# Mutating a nanobody against a GST N-terminal domain-containing protein

The target is a GST N-terminal domain-containing protein from Atopobiaceae.

Target sequence, possibly one domain of the protein: MATANLELFFKPSCPYCHKVLSFMDANNIKLPLHDIEADEASRERLINEGGKRQVPCLFIDGTALYESNDIIEYLKKTFGASSTGEGEKDSSTSTGGSCTIGGGCSF

Starting nanobody, numbered sequentially along the chain: EVQLVESGGGLVQAGGSLRLSCVASGITIRTSLIAWYRQPPGNERDWVATIGSSLIFYADSVKGRFTVSRDNAKNTLYLQMNSLEPEDTATYYCWDIWNEIWGQGTLVTVSS

Predicted starting complex, target first:
Amino acid sequence: MATANLELFFKPSCPYCHKVLSFMDANNIKLPLHDIEADEASRERLINEGGKRQVPCLFIDGTALYESNDIIEYLKKTFGASSTGEGEKDSSTSTGGSCTIGGGCSF
Amino acid sequence: EVQLVESGGGLVQAGGSLRLSCVASGITIRTSLIAWYRQPPGNERDWVATIGSSLIFYADSVKGRFTVSRDNAKNTLYLQMNSLEPEDTATYYCWDIWNEIWGQGTLVTVSS
């Protein structure tokens, strides 16, 4: 059970990507990172293999997981990270947030 | 109730400097993830910078000119804006990413 192959696709202008990255930093989680604004190959791979045109996107053995809060929950379970506060499944009507590859974010 | 209140906006000449404040209540700035956004007249909101407990991000258009910081004792976030250009004219907002709460904004006008 040591490792799924995890890769995080993000863009620097996305606050929901910042949410995931901040969580990873606070919990010392290190993964391959793919900046879709800096690297055209990463952008193309996300488009072709992700199924949605949005970030943040965590690839888990090649299968895409979207939405910042869902990604964070996966990482919590996978790395045994403690919640920095009480995450409530029903405290929010959203699974998190995302930004489109070429555009703005869903607020 | 979480509230964010921006202040410090005004009219400034190109090349000048201005410091914006974002005063928080209902949350603790030390452990928050807060972004600055700006909305130029007639345009969509653009991301400017984000500050977390240990990470800081800047948009390419403001790197080297803008600095975000915080004063935990005053529960206040700052945006120091230097070398201002007319293109920086916008209403500036702070936004709590975890709680998804926007401030009401403060207007910055940079004249040529």

All structures and binding effects described here come from computation, and none has been measured.

## L to Y at position 33, S to K at 54, F to H at 57, I to K at 97

In the starting binder, L33 packs against target H18, K19 and S22, and S54 hydrogen-bonds to target D25. Binder F57 rests on target H18 and L21, and binder I97 on target P15 and K19.

The mutant is predicted to be strongly deleterious, with no reliable binding pose. A lysine beside target K19 could cause repulsion, but no single mutation can be blamed.

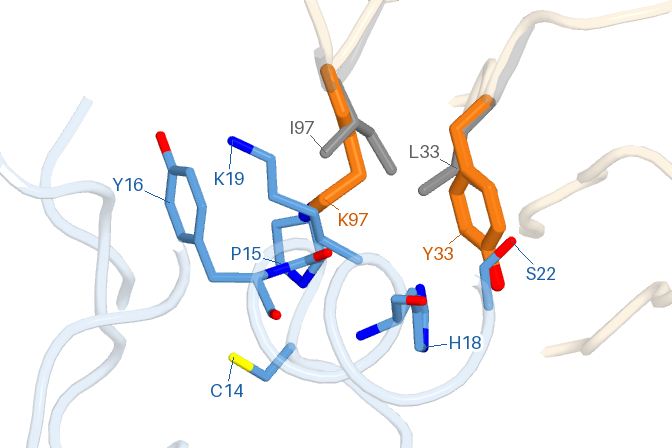
L to Y at 33 and I to K at 97 on the earlier pose, with old side chains gray, new ones orange and target residues, including P15, H18 and K19, blue. These views use one predicted model apiece and draw its polar contacts as dashes; the text goes by what most predictions agree on, which may be fewer bonds.

## L to Y at position 55, F to G at 57, W to I at 95, E to W at 100

Binder L55 covers target L21 and D25, next to the contact F57 makes. In the CDR3 loop, W95 lies against target P15, Y16 and F107, while E100 only grazes target Y16.

This set is also predicted to be strongly deleterious and yields no dependable pose. Removing the rings at 57 and 95 plausibly costs too much packing.

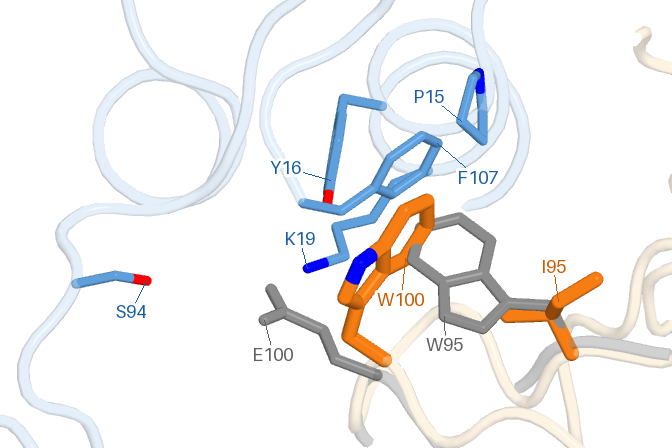
E to W at 100 and W to I at 95 on the earlier pose, near target P15, Y16 and F107.

## S to G at position 54

This mutation removes the binder hydroxyl that hydrogen-bonds to target D25. It is predicted to be neutral. The glycine only brushes D25, so that bond seems to contribute little. The starting binder remains the working design.

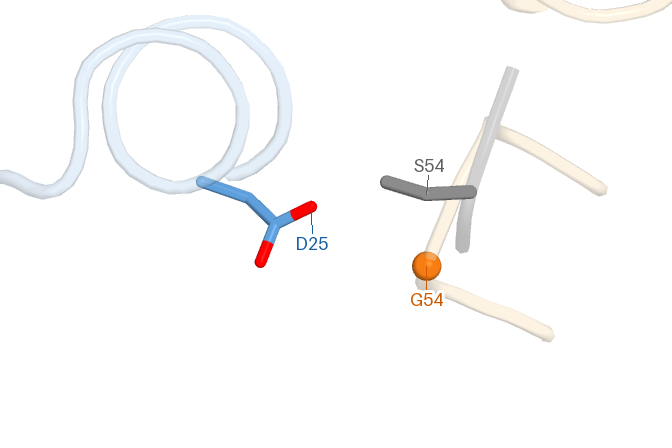
S to G at 54, beside target D25.

## S to T at position 54, F to Y at 57, I to T at 97, E to R at 100

The old residues touch target D25 (from S54), H18 and L21 (from F57), P15 and K19 (from I97) and, faintly, Y16 (from E100).

Together the mutations are predicted to be strongly deleterious, leaving no credible pose. Two nonpolar contacts gain hydroxyls and a charge is reversed, any of which might be responsible.

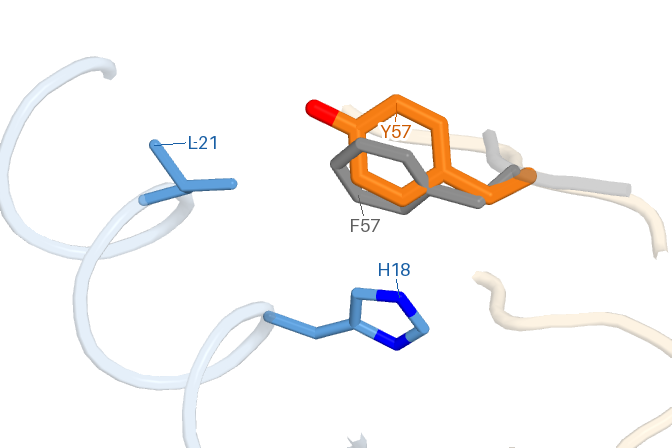
F to Y at 57 on the earlier pose, with target H18 and L21.

## L to W at position 33, T to S at 50, W to Y at 95, I to L at 97

Binder T50 packs on target H18 and hydrogen-bonds to it. Binder L33 spans target H18, K19 and S22, while W95 and I97 share target P15.

The mutant is predicted to be deleterious. Binder S50 and L97 keep their predecessors' contacts, but the pose shifts, W33 sits on target L21 and S22, and Y95 has no stable partner. Lost packing at 95 or extra bulk at 33 could explain the decline.

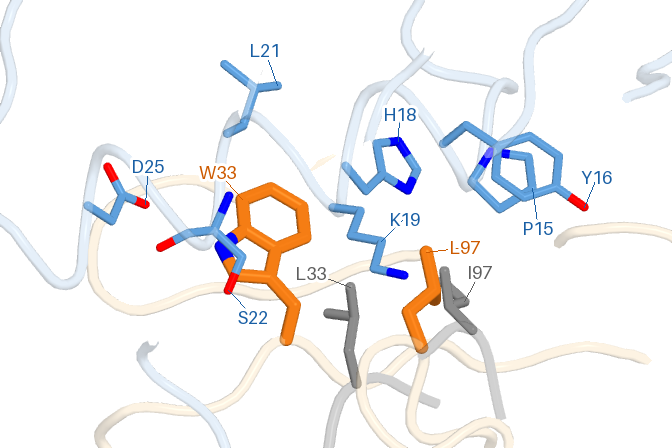
L to W at 33 and I to L at 97, near target P15, K19, L21 and S22.

## W to D at position 98

Binder W98, in CDR3, lays its ring against target K19 and I72. Replacing it with aspartate is predicted to be beneficial, and this mutant becomes the working design.

D98 forms a salt bridge with target K19. The pose shifts, moving binder I97 from target K19 to Y16 and taking binder L33 off target S22. Pairing the lysine's positive charge is apparently worth more than covering it with a large ring.

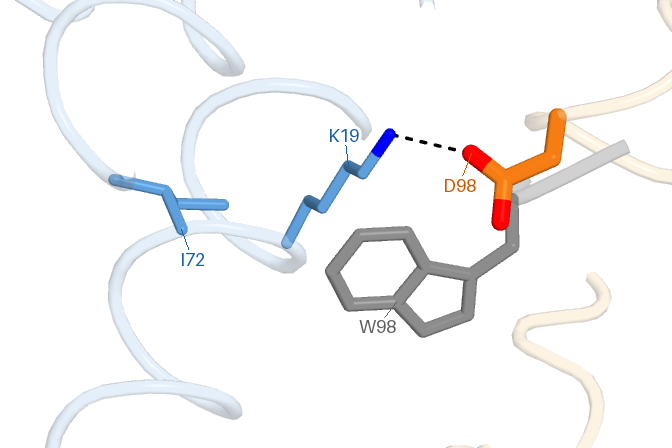
W to D at 98, with target K19 and I72.

## L to F at position 33, T to G at 50, F to I at 57, D to Y at 98

In the working design, L33 packs on target K19 and D98 pairs with its charge. Binder T50 and F57 both hold target H18.

The combination is predicted to be strongly deleterious, and no convincing pose emerges. It removes the groups behind both the salt bridge and the H18 hydrogen bond, so the damage may be cumulative.

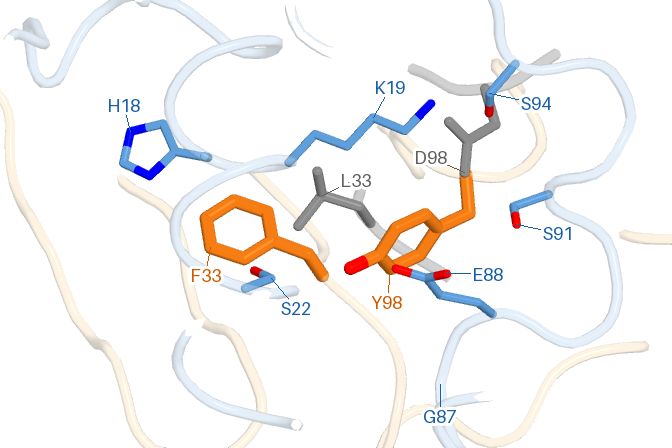
D to Y at 98 and L to F at 33, near target H18, K19 and S22.

## F to L at position 57

Binder F57, in CDR2, bridges target H18 and L21, which lie about a helical turn apart. On its own, leucine is predicted to be deleterious.

L57 reaches only H18. Binder L55 moves from target D25 to L21 and S22, and binder I97 loses target Y16. Being nonpolar seems insufficient here: the broad phenyl ring probably spans the helix better.

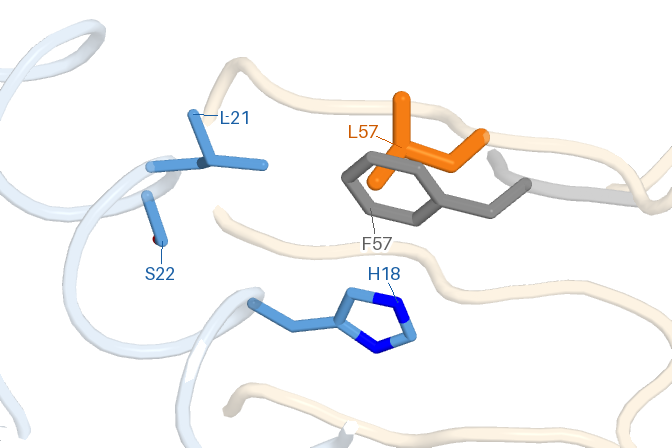
F to L at 57, with target H18, L21 and S22.

## L to V at position 55

Binder L55 now packs against target D25. Shortening it to valine is predicted to be neutral, and the mutation is not kept. V55 touches target S22 as well as D25, suggesting that this site accepts more than one nonpolar shape.

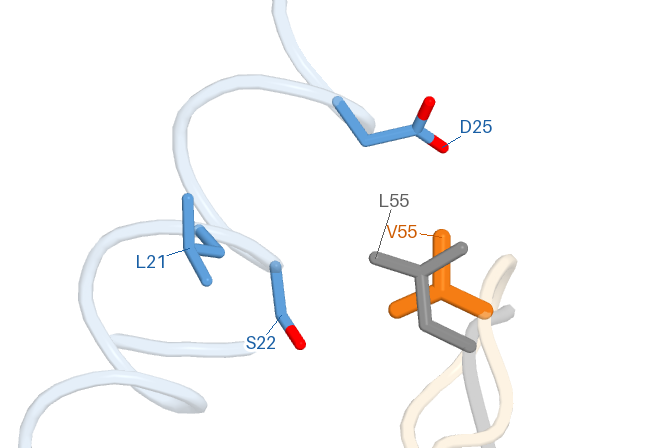
L to V at 55, near target L21, S22 and D25.

## I to W at position 97

Binder I97 sits against target P15 and Y16. Tryptophan here is predicted to be strongly deleterious.

W97 touches the same residues, but the pose shifts, binder W95 loses target P15, and the salt bridge from binder D98 to target K19 breaks. The large ring likely fits only by displacing its neighbours.

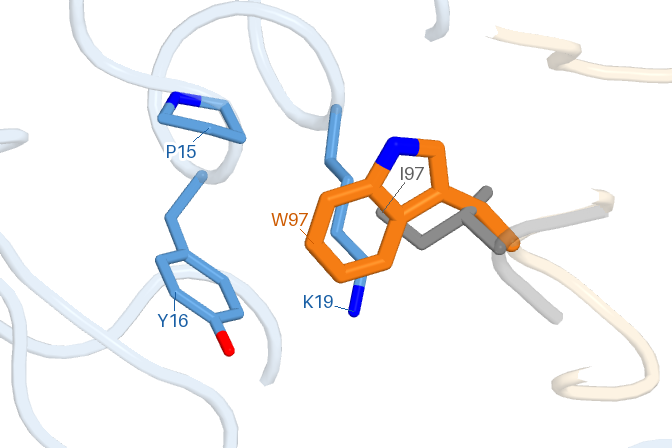
I to W at 97, with the old binder laid onto the new pose, near target P15, Y16 and K19.

## T to Y at position 50

Binder T50 offers target H18 both a hydrogen bond and close packing. The change to tyrosine is predicted to be strongly deleterious.

Y50 still packs on H18, but the hydrogen bond disappears, as does the contact between binder W47 and H18. New contacts elsewhere, such as binder L33 on target S22, do not compensate. Tyrosine probably holds its hydroxyl too far out and crowds the histidine.

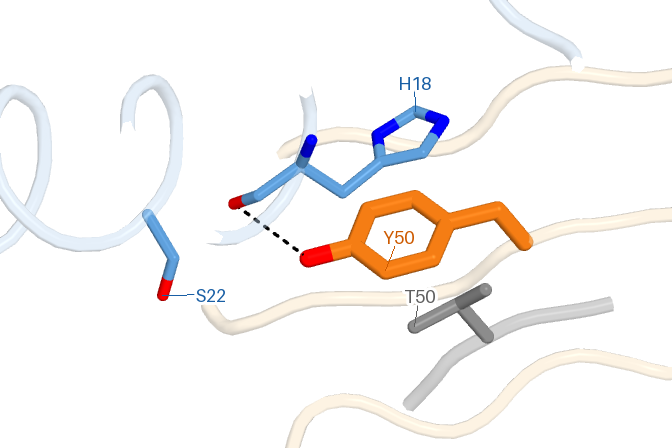
T to Y at 50, with target H18 and S22.

## T to S at position 31, G to L at 52, S to K at 54, D to Y at 98

Binder T31 and G52 have no lasting contact with the target. Binder S54 hydrogen-bonds to target D25, and D98 pairs with target K19.

This mutant is predicted to be deleterious. In a shifted pose, S31 remains unengaged, L52 packs on target L21 and S22, and K54 hardly meets target D25. Binder Y98 hydrogen-bonds to target S22 instead of pairing with K19. The lost salt bridge is a plausible cause, though it is not isolated here.

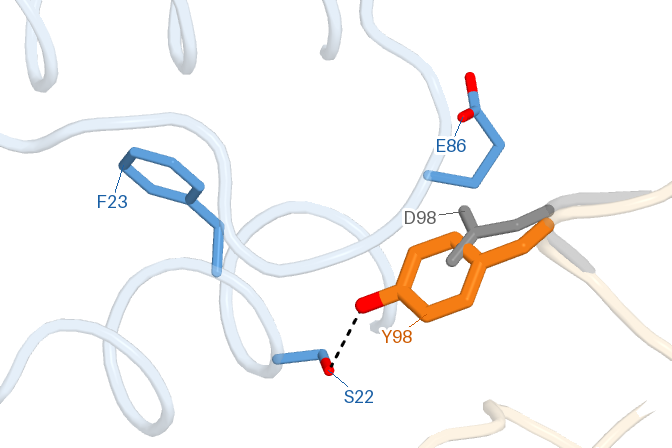
D to Y at 98, with the old binder laid onto the new pose, near target S22, F23 and E86.

## L to Q at position 33, L to N at 55, F to Q at 57, W to G at 95

All of these binder residues provide packing: L33 on target K19, L55 on D25, F57 on H18 and L21, and W95 on P15, Y16 and F107.

Their joint replacement is predicted to be strongly deleterious, with no trustworthy pose. Amides and a glycine presumably leave too little nonpolar surface to seat the binder.

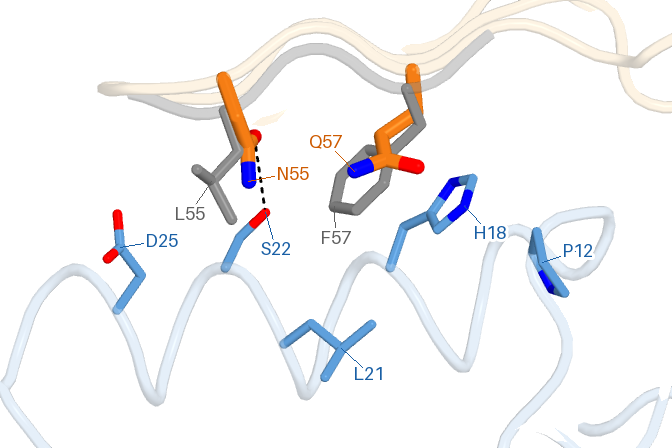
F to Q at 57 and L to N at 55, near target H18, L21 and D25.

## G to T at position 52

Binder G52, in CDR2, has no side chain and no consistent target contact. Threonine is predicted to be beneficial and joins D98 in the working design.

T52 packs against target S22 and hydrogen-bonds to it. Binder S54 switches its hydrogen bond from target D25 to S22, binder L55 also reaches S22, and binder Y37 gains target P15. A small side chain with a hydroxyl seems to fill unused space while giving the target serine a partner.

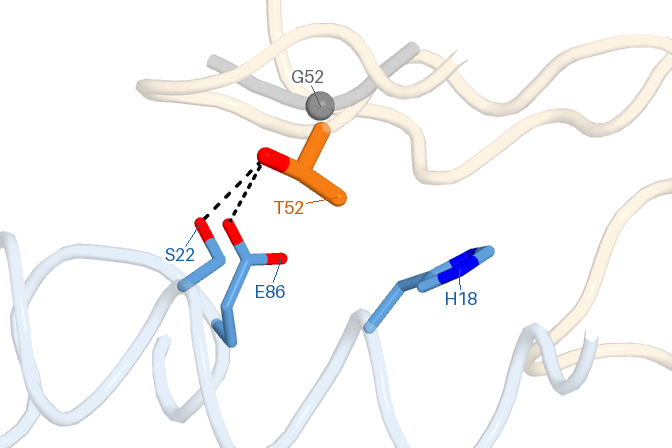
G to T at 52, near target H18, S22 and E86.

## L to T at position 55, F to T at 57, W to L at 95, I to Y at 97

Binder L55 lies on target S22 and D25, and F57 on target H18 and L21. Binder W95 and I97 both cover target P15 and Y16.

The result is predicted to be strongly deleterious, and no pose can be assigned with confidence. Shrinking 57 and enlarging 97 echo earlier single mutations that fared poorly, though their shares here are unknown.

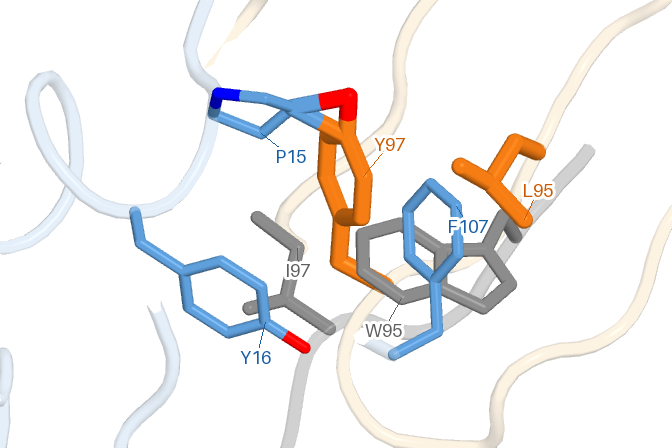
I to Y at 97 and W to L at 95, with target P15, Y16 and F107.

## D to T at position 98

Binder D98 makes the salt bridge to target K19. Swapping it for uncharged threonine is predicted to be deleterious.

T98 instead hydrogen-bonds to the backbone of target G87 and packs on G87 and K89. These contacts, in a probably flexible stretch, seem a poor substitute. As with tryptophan and tyrosine, the missing feature appears to be the negative charge.

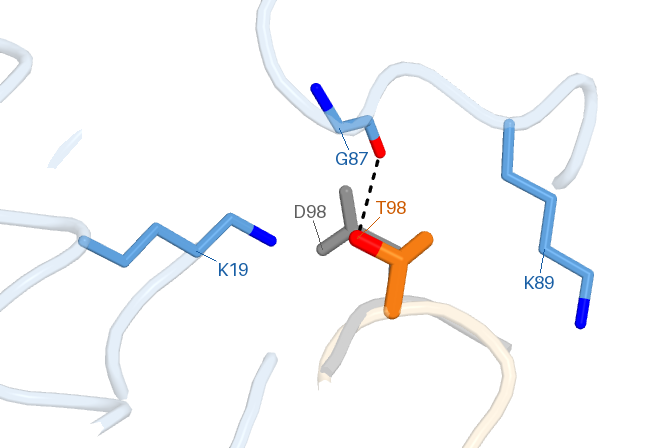
D to T at 98, with target K19, G87 and K89.

## L to M at position 55

Binder L55 rests against target S22 and D25. Methionine is predicted to be neutral, so the working design is unchanged. M55 makes the same contacts and, like valine, points to a tolerant site.

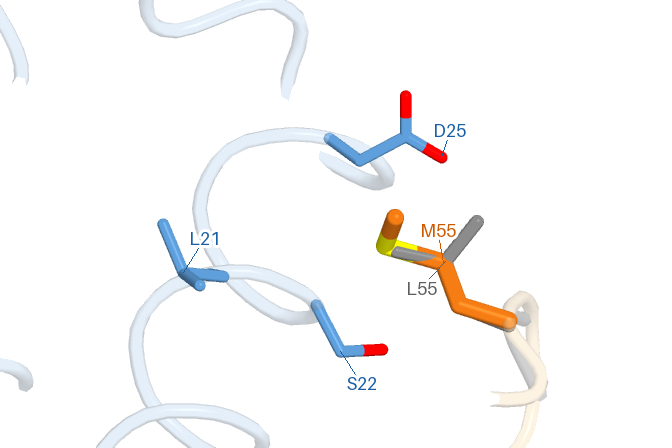
L to M at 55, near target L21, S22 and D25.

## L to N at position 33, I to M at 34, S to G at 54, L to M at 55

Binder L33 packs on target K19 and E86, while I34 has no regular target contact. Binder S54 hydrogen-bonds to target S22, and L55 covers target S22 and D25.

The mutant is predicted to be beneficial, and all four mutations are kept. N33 packs on K19 alone, M34 stays off the target, G54 skims S22 and M55 retains leucine's contacts.

These contacts do not explain the gain. The mutations at 54 and 55 were each predicted to be neutral alone, the former in the starting design. That hints at 33 or 34, but the changes may also work together.

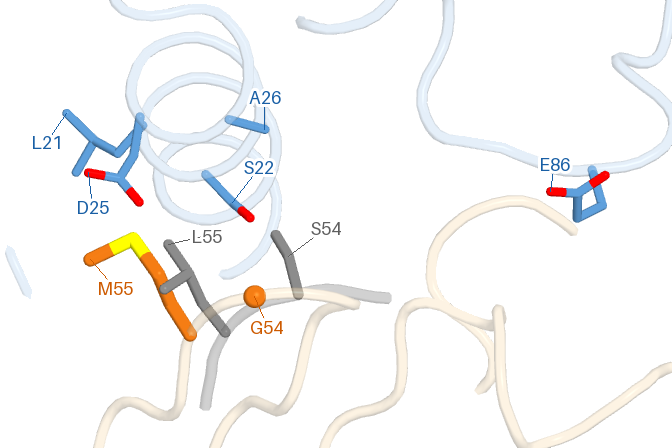
L to M at 55 and S to G at 54, near target L21, S22 and D25.

## The resulting design

This last mutant is the best overall. It carries N33, M34, T52, G54, M55 and D98, has a confidently modelled interface, and is predicted to bind far better than the starting nanobody.

Final sequence: EVQLVESGGGLVQAGGSLRLSCVASGITIRTSNMAWYRQPPGNERDWVATITSGMIFYADSVKGRFTVSRDNAKNTLYLQMNSLEPEDTATYYCWDIDNEIWGQGTLVTVSS

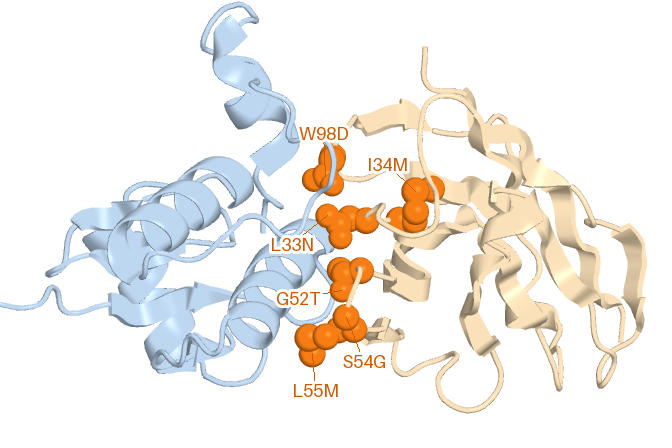
The final complex, with the target pale blue, the binder pale orange and side chains that differ from the start as orange spheres.

## What this target wants from a binder

The predictions favor a binder that follows the target's helical surface from P15 to D25. The clearest gains come from short side chains with matching polar partners: a negative charge at binder position 98 for target K19, and threonine at 52 for target S22.

Target H18 favors a small hydrogen-bonding residue at binder position 50 and a phenyl ring at 57 that also reaches target L21. Around target P15 and Y16, the best model uses binder W95 and the compact, nonpolar I97. Binder Y37 and W47 add packing on P15, and E100 hydrogen-bonds to Y16. W95 was only replaced alongside other mutations, so its importance is less certain.

There is more freedom at binder position 54, which accepts serine or glycine, and at 55, which accepts leucine, valine or methionine. The predictions disfavor large aromatics at 50 and 97, a smaller side chain at 57 and an uncharged residue at 98. They also argue against replacing several of these central contacts at once, which usually leaves no reliable pose.